Engineer: The target is the protein component of ribonuclease P from Chloroflexota, or possibly one domain of it: MRRRADFDRVFQQGRHNSARLLALRSVPNEAQWTRCGYAVPKRVGNAVTRNLVRRRLREITRSLPVAEGYDLVISVRAEAAQATFAALKAELMLLLKRARLLEAPAEPRSRS

The starting design is a helical minibinder: MSEKEVKKALAKALGLSLEELEELLSEPGYEFFFKTALEEFPPKSAEEAEELAENIAEAFKDMQ

A model of the two together, with the target as the first chain:
Amino acid sequence: MRRRADFDRVFQQGRHNSARLLALRSVPNEAQWTRCGYAVPKRVGNAVTRNLVRRRLREITRSLPVAEGYDLVISVRAEAAQATFAALKAELMLLLKRARLLEAPAEPRSRS
Amino acid sequence: MSEKEVKKALAKALGLSLEELEELLSEPGYEFFFKTALEEFPPKSAEEAEELAENIAEAFKDMQ
Repeated sequence: MRRRADFDRVFQQGRHNSARLLALRSVPNEAQWTRCGYAVPKRVGNAVTRNLVRRRLREITRSLPVAEGYDLVISVRAEAAQATFAALKAELMLLLKRARLLEAPAEPRSRS
Repeated sequence: MSEKEVKKALAKALGLSLEELEELLSEPGYEFFFKTALEEFPPKSAEEAEELAENIAEAFKDMQ
């Protein structure tokens, strides 16, 4: 019984941010690394297109200094069907930054 | 549409019983994704519930 209530509290304690093309929800996990899921609805395109978008978003996420120890869900919103890939990339980076999940390279930027 | 209908479609898409699906969803990462997807894409019909379930099933394969 307490497990169900605990999960509800963790889910509600998570951060979520949305923008026109993408949404990001995050919650701390108990693992040492971050896990990321990508929800790409059928309105984005056929299966080939959806897999391409999911793969691209995964590659962007893995190439960034994302904070460890979180579960992330990146959702592609209906408006993204007409968006460029550059706009999707820029928005994903923005959402991660807003959620404070981008550990920007402190050395080049923070040498002050 | 109810969360229960989405779970039924998801179990079918994954080839699981509902009991096996609930066991999978008891893992925090899978539950978090499922709840998030349901919130972001609330289905308004049985067709939409099946579409959402297929989307979730595809994503679960990537989370392995």

How does it sit on the target?

Analyst: It has no reliable placement, so I can't assign it any contacts. All structures here are computed, and every effect on binding is a prediction drawn from them. Each trial is compared with the reference, the best design so far.

Engineer: What does p.Glu40Leu/p.Ala59Phe do, in the binder's third and fourth helices?

Analyst: The modelled interaction gets weaker. An acid and a small side chain both become larger hydrophobic groups, but neither design docks convincingly, so contacts can't tell us why.

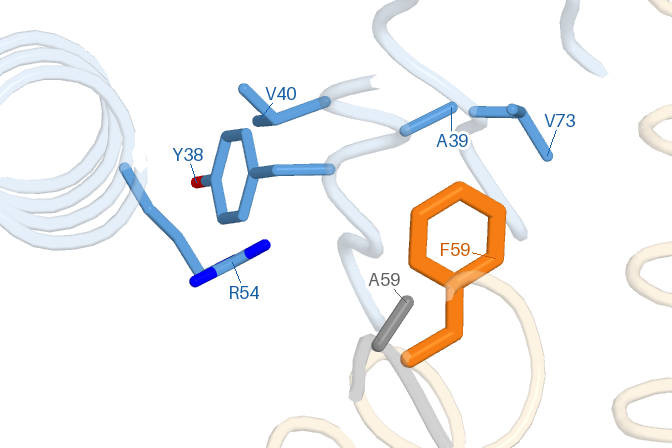
Binder edit p.Ala59Phe by target Tyr38, Ala39, Val40, Arg54 and Val73, with the old side chain gray, the new one orange and target residues blue. Dashes in these pictures mark polar contacts in a single prediction; only those that persist from model to model count as bonds in the text.

Engineer: And p.Gly29Met/p.Glu40Lys/p.Glu54Thr?

Analyst: It underperforms in silico, and its placement is uncertain. Removing acids and adding a lysine may suit this arginine-rich target poorly, though the methionine could also be responsible.

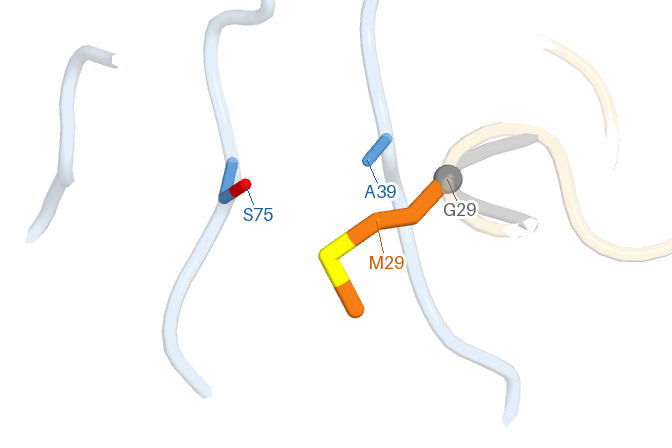
Binder edit p.Gly29Met by target Ala39 and Ser75, with the old binder laid onto the new pose.

Engineer: How about p.Phe32Gln/p.Glu39Trp/p.Glu40Tyr, all in the third helix?

Analyst: Again the modelled interaction weakens. One aromatic turns polar and two acids turn aromatic, with no trustworthy pose to separate their effects.

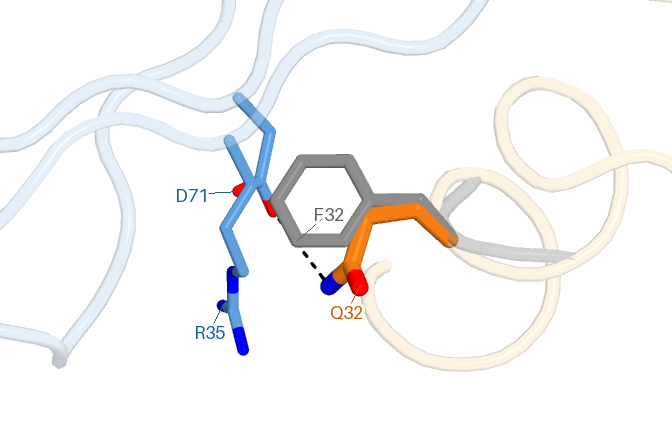
Binder edit p.Phe32Gln by target Arg35 and Asp71, with the old binder laid onto the new pose.

Engineer: What happens with p.Thr36Ile alone?

Analyst: The prediction is about level. Isoleucine keeps threonine's branched shape and drops its hydroxyl, but the binder remains unplaced, so this says little about the position. The starting design stays the reference.

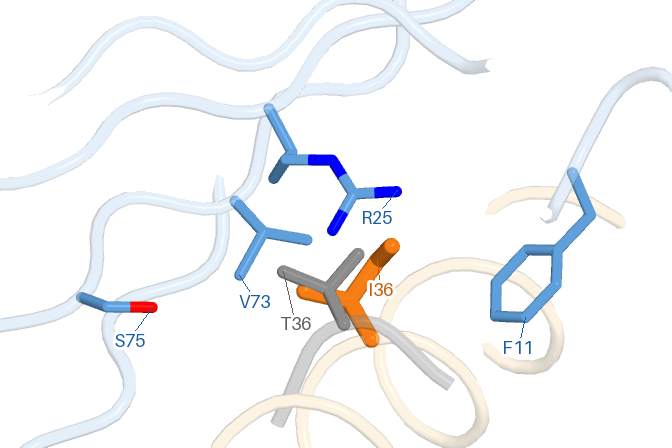
Binder edit p.Thr36Ile by target Phe11, Arg25, Val73 and Ser75.

Engineer: What about p.Phe33Met/p.Met63Arg?

Analyst: That pair underperforms in silico. It gives up a rigid ring in the third helix and adds positive charge at the end of the fourth. Either might hurt, and there are no dependable contacts to consult.

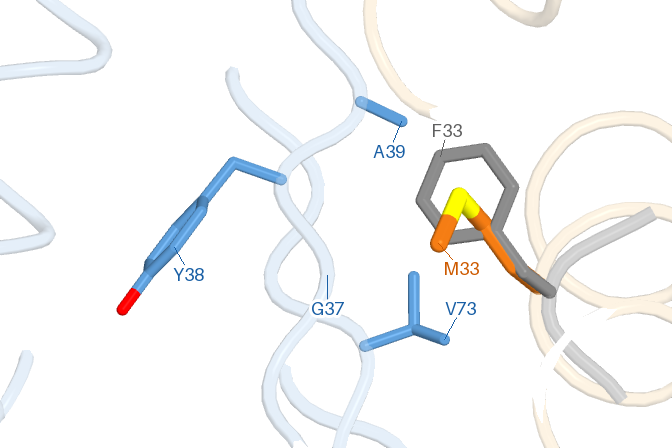
Binder edit p.Phe33Met by target Gly37, Tyr38, Ala39 and Val73.

Engineer: And p.Asn55His/p.Asp62Glu, in the fourth helix?

Analyst: The modelled interaction is weaker here. These are modest changes, a polar ring for an amide and a longer acid, and the uncertain docking leaves the loss unexplained.

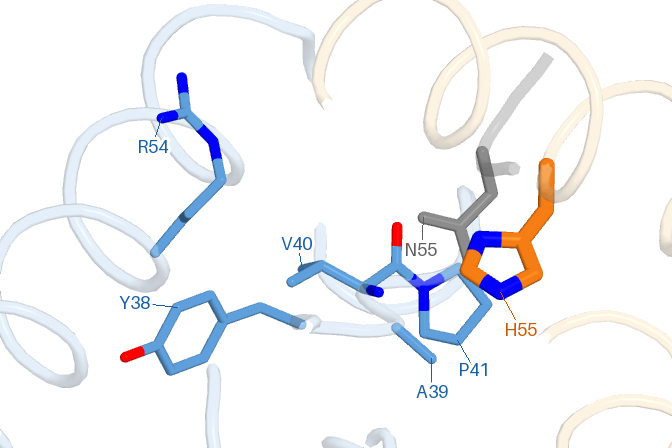
Binder edit p.Asn55His by target Tyr38, Ala39, Val40, Pro41 and Arg54.

Engineer: How does p.Glu39Ile/p.Ala59Gly fare?

Analyst: It outperforms the start in silico and becomes the reference. The binder now has a credible pose. Its Ile39 rests against target Phe11, a better match for an aromatic surface than a charged glutamate. Its Gly59 just grazes target Tyr38 and Arg54, so losing the methyl may let the fourth helix lie closer. The edits came together, and neither can take sole credit.

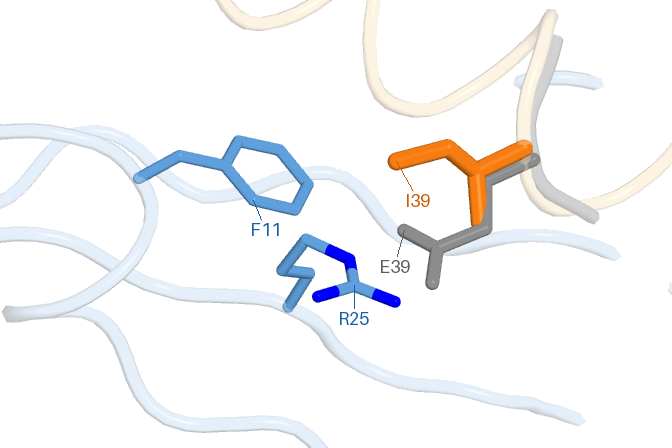
Binder edit p.Glu39Ile by target Phe11 and Arg25.

Engineer: On that design, what does p.Glu31Tyr do?

Analyst: The modelled interaction gets stronger, and the edit is kept. Glu31 only brushed target Arg2 and Phe7. Tyrosine lies against Phe7 and Asp8 and hydrogen-bonds to Asp8, so it probably helps by covering more of this surface. Elsewhere, binder Lys35 stops packing against Phe7, and the salt bridge to target Lys42 passes from binder Glu54 to Glu51.

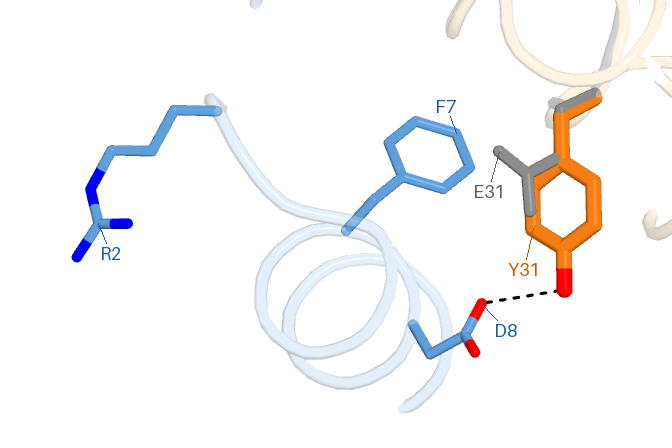
Binder edit p.Glu31Tyr by target Arg2, Phe7 and Asp8.

Engineer: And p.Tyr31Met at the same position?

Analyst: There is no appreciable change in silico, so tyrosine stays. Methionine keeps the contact with target Phe7 and gives up Asp8. That suggests nonpolar packing matters more here than the hydrogen bond or the ring itself.

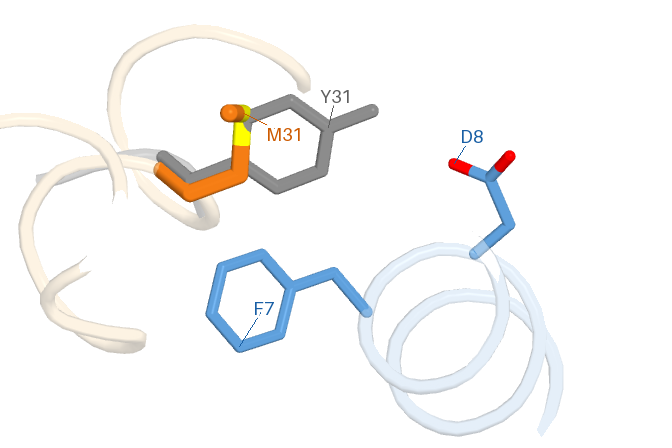
Binder edit p.Tyr31Met by target Phe7 and Asp8.

Engineer: What comes of p.Asn55Phe/p.Glu58Arg?

Analyst: The variant underperforms the reference in silico. Binder Asn55 lay against target Ala39 and Val40 and hydrogen-bonded to the Val40 backbone. Phenylalanine loses that bond but extends the packing to Pro41. Binder Glu58 only skimmed target Arg54, whereas Arg58 presses against it and hydrogen-bonds to target Asn51. That brings positive charges together, a plausible cost. Binder Glu40 and Phe41 also lose their packing on target Ser75 and Ala39, respectively.

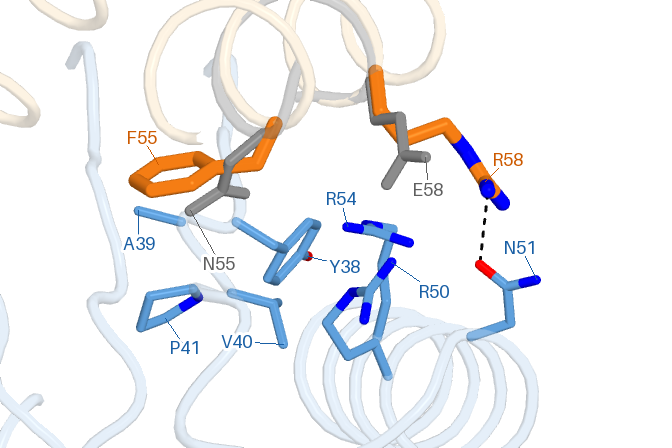
Binder edits p.Asn55Phe/p.Glu58Arg by target Ala39, Val40, Pro41, Asn51 and Arg54.

Engineer: What about p.Thr36Trp?

Analyst: The modelled interaction gets much weaker. Threonine sits against target Arg25 and Val73. Tryptophan keeps those and reaches Phe11, while binder Gly29 gains a backbone hydrogen bond to target Asp71. The added contacts don't explain the drop. Perhaps the ring is too bulky for the helix to seat well, which would fit the smaller isoleucine being neutral earlier, albeit in an unplaced binder.

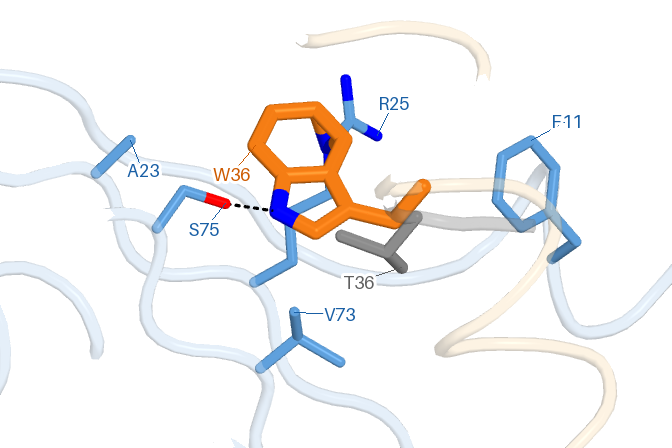
Binder edit p.Thr36Trp by target Phe11, Arg25 and Val73.

Engineer: And p.Pro28Ala/p.Gly59Ser?

Analyst: It underperforms badly in silico, and the pose becomes unreliable. In the reference, Pro28 starts the third helix and leans on target Phe7, while Gly59 lightly touches target Gly37 and Tyr38. Alanine may loosen the start of the helix, or serine may crowd a close approach. The pair can't distinguish these.

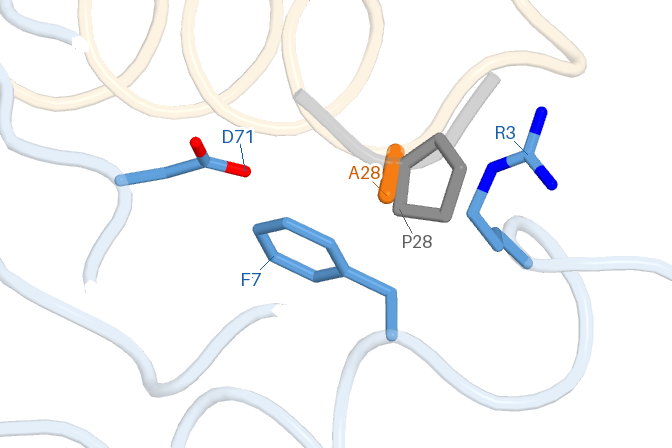
Binder edit p.Pro28Ala by target Arg3, Phe7 and Asp71.

Engineer: How does p.Phe33His/p.Glu58Phe do?

Analyst: The modelled interaction weakens sharply, with no clear docking left. Binder Phe33 covered target Gly37, Tyr38, Ala39 and Val73, a largely nonpolar patch of strands that probably suits histidine less well. The other edit removes an acid near target Arg54 and may contribute too.

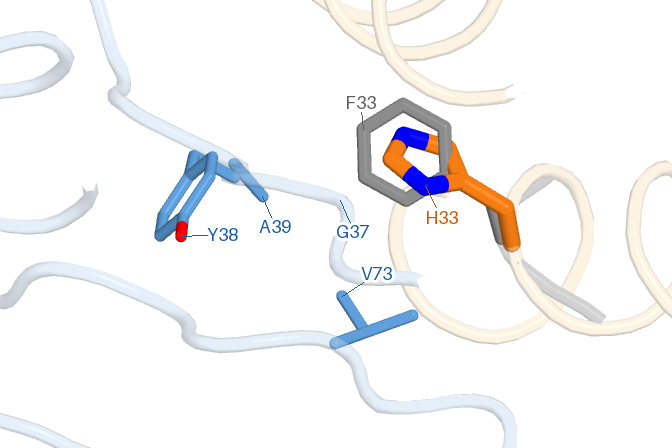
Binder edit p.Phe33His by target Gly37, Tyr38, Ala39 and Val73.

Engineer: What about p.Glu40Arg/p.Glu58Asp?

Analyst: This underperforms by a wide margin in silico and loses its reliable placement. Binder Glu40 formed a salt bridge with target Arg25 and touched Ser75, so reversing its charge likely turns attraction into repulsion. Shortening the acid that skimmed target Arg54 looks milder, but its effect isn't isolated.

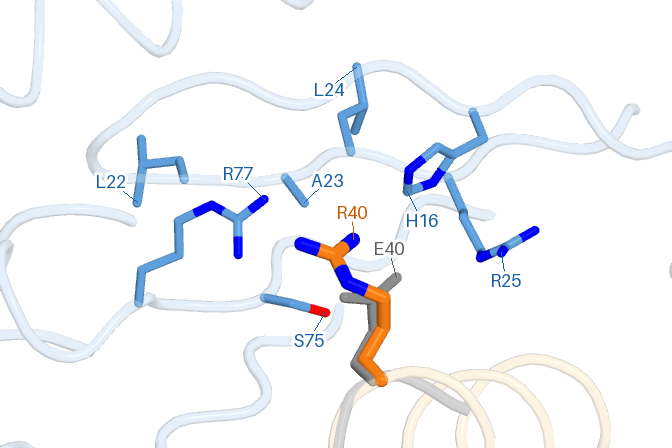
Binder edit p.Glu40Arg by target His16, Arg25, Ser75 and Arg77, with the variant laid onto the earlier design's pose.

Engineer: And p.Phe33Leu by itself?

Analyst: The modelled interaction is far weaker, and the binder no longer settles convincingly. This time the loss belongs to one edit. Leucine is hydrophobic too, so I infer that the target patch from Gly37 to Ala39, with Val73, needs the breadth and flatness of phenylalanine's ring.

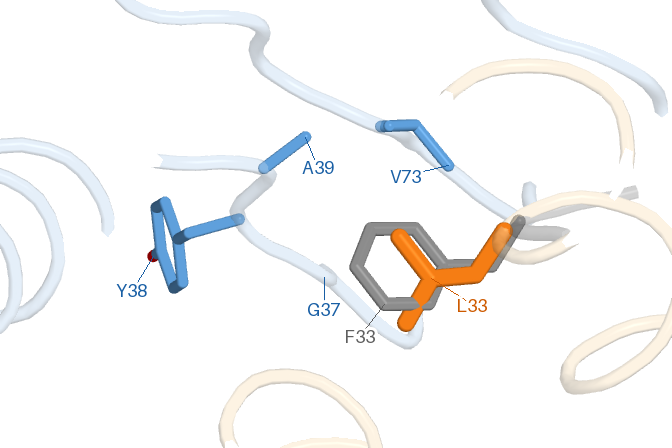
Binder edit p.Phe33Leu by target Gly37, Tyr38, Ala39 and Val73.

Engineer: What does p.Glu27Asp/p.Glu51Asp/p.Asn55Phe give?

Analyst: A stronger modelled interaction, and all three edits carry forward. Binder Glu27, in a loop, had no consistent partner, while Asp27 forms a salt bridge with target Arg35. Asp51 keeps the packing and salt bridge that Glu51 had with target Lys42. Phe55 again trades the backbone hydrogen bond for packing across target Ala39, Val40 and Pro41. Binder Glu54 now also pairs with Lys42, and Glu58 with target Arg50.

Engineer: How does that square with the earlier trial containing Phe55?

Analyst: Binder Glu40 and Phe41 lose the same packing both times, so those losses and Phe55 are compatible with a predicted gain. That points to p.Glu58Arg as the likelier problem before, though it doesn't show that Phe55 helps alone.

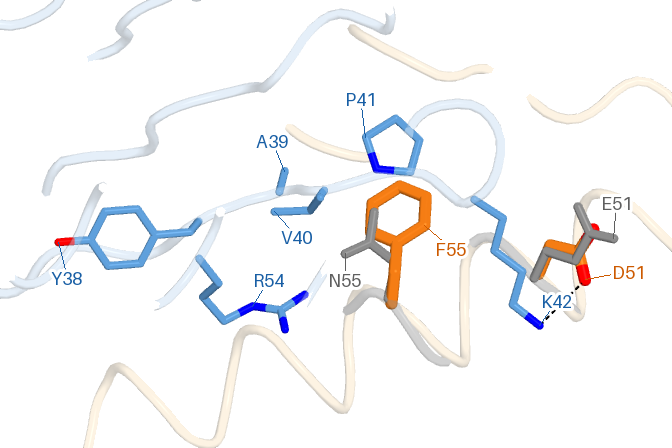
Binder edits p.Asn55Phe/p.Glu51Asp by target Ala39, Val40, Pro41 and Lys42.

Engineer: How about p.Pro28Met/p.Phe33Pro?

Analyst: It underperforms severely in silico, with no dependable pose. The binder loses the proline that leaned on target Phe7 and the ring that covered the strands around target Tyr38. A proline within the third helix may also distort it, since it can't donate a backbone hydrogen bond.

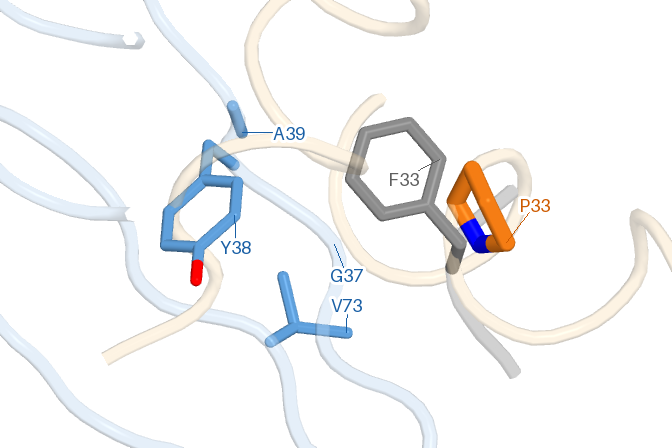
Binder edit p.Phe33Pro by target Gly37, Tyr38, Ala39 and Val73, with the variant laid onto the earlier design's pose.

Engineer: And p.Tyr31Met/p.Lys35Leu?

Analyst: The modelled interaction strengthens, making this the reference. Tyr31 had been lying against target Arg4 and Phe7, and Met31 rests on Asp6 instead. Lys35 hardly reached target Asp8 and Phe11, while Leu35 nestles against Asp6, Phe7 and Val10. Binder Phe32 moves from Phe11 to Val10, Ile39 adds Val10, and Pro28 gains a backbone hydrogen bond to target Arg9.

Leucine plausibly completes a hydrophobic face against this target helix. Methionine alone was neutral earlier, which hints that leucine matters more, but that was in a different background and the two may cooperate.

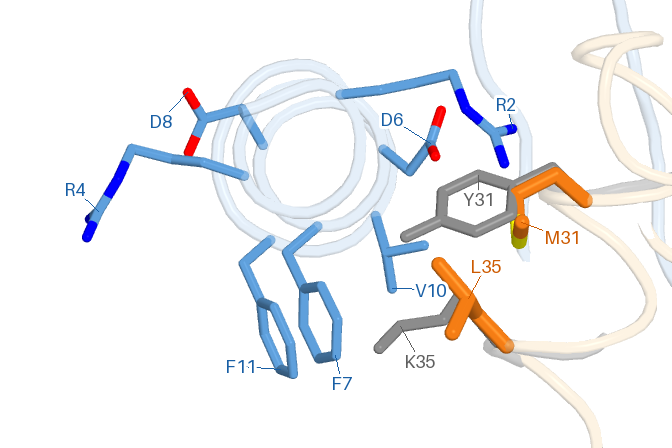
Binder edits p.Lys35Leu/p.Tyr31Met by target Arg4, Asp6, Phe7, Val10 and Phe11.

Engineer: Which design is best overall?

Analyst: That one, which far outperforms the start in silico and has a confidently predicted interface. It carries p.Glu27Asp/p.Glu31Met/p.Lys35Leu/p.Glu39Ile/p.Glu51Asp/p.Asn55Phe/p.Ala59Gly.

Its sequence is: MSEKEVKKALAKALGLSLEELEELLSDPGYMFFFLTALIEFPPKSAEEAEDLAEFIAEGFKDMQ

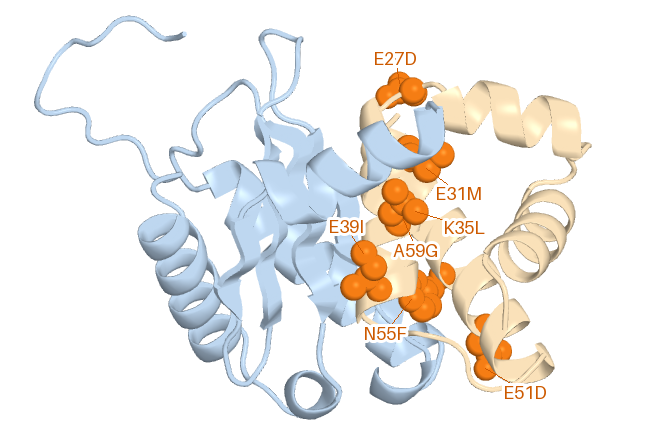
The whole final complex, with the target pale blue, the binder pale orange and side chains that differ from the start as orange spheres.

Engineer: So what does this target want from a binder?

Analyst: The predictions favor a hydrophobic center bordered by acids. In the binder's third helix, Met31, Leu35 and Ile39 cover the target helix from Asp6 to Phe11. Binder Phe32 spans target Val10 and the strands around Val27 and Val73, while Phe33 and the compact Thr36 also lie on the strands. Phe33 has the clearest support, since even leucine falls far short. In the fourth helix, Phe55 covers target Ala39 to Pro41, and a tiny residue seems to suit position 59.

Around that center, the models favor acids facing the target's basic residues. Binder Glu3 pairs with Arg3, Asp27 with Arg35, Glu40 with Arg25, Asp51 and Glu54 with Lys42, Glu58 with Arg50 and Arg54, and Asp62 with Arg54 and Arg58.

They disfavor replacing Phe33 or putting tryptophan at binder position 36. On the less direct evidence of combined edits, they also disfavor positive charge at 40 or 58, losing Pro28, and enlarging Gly59.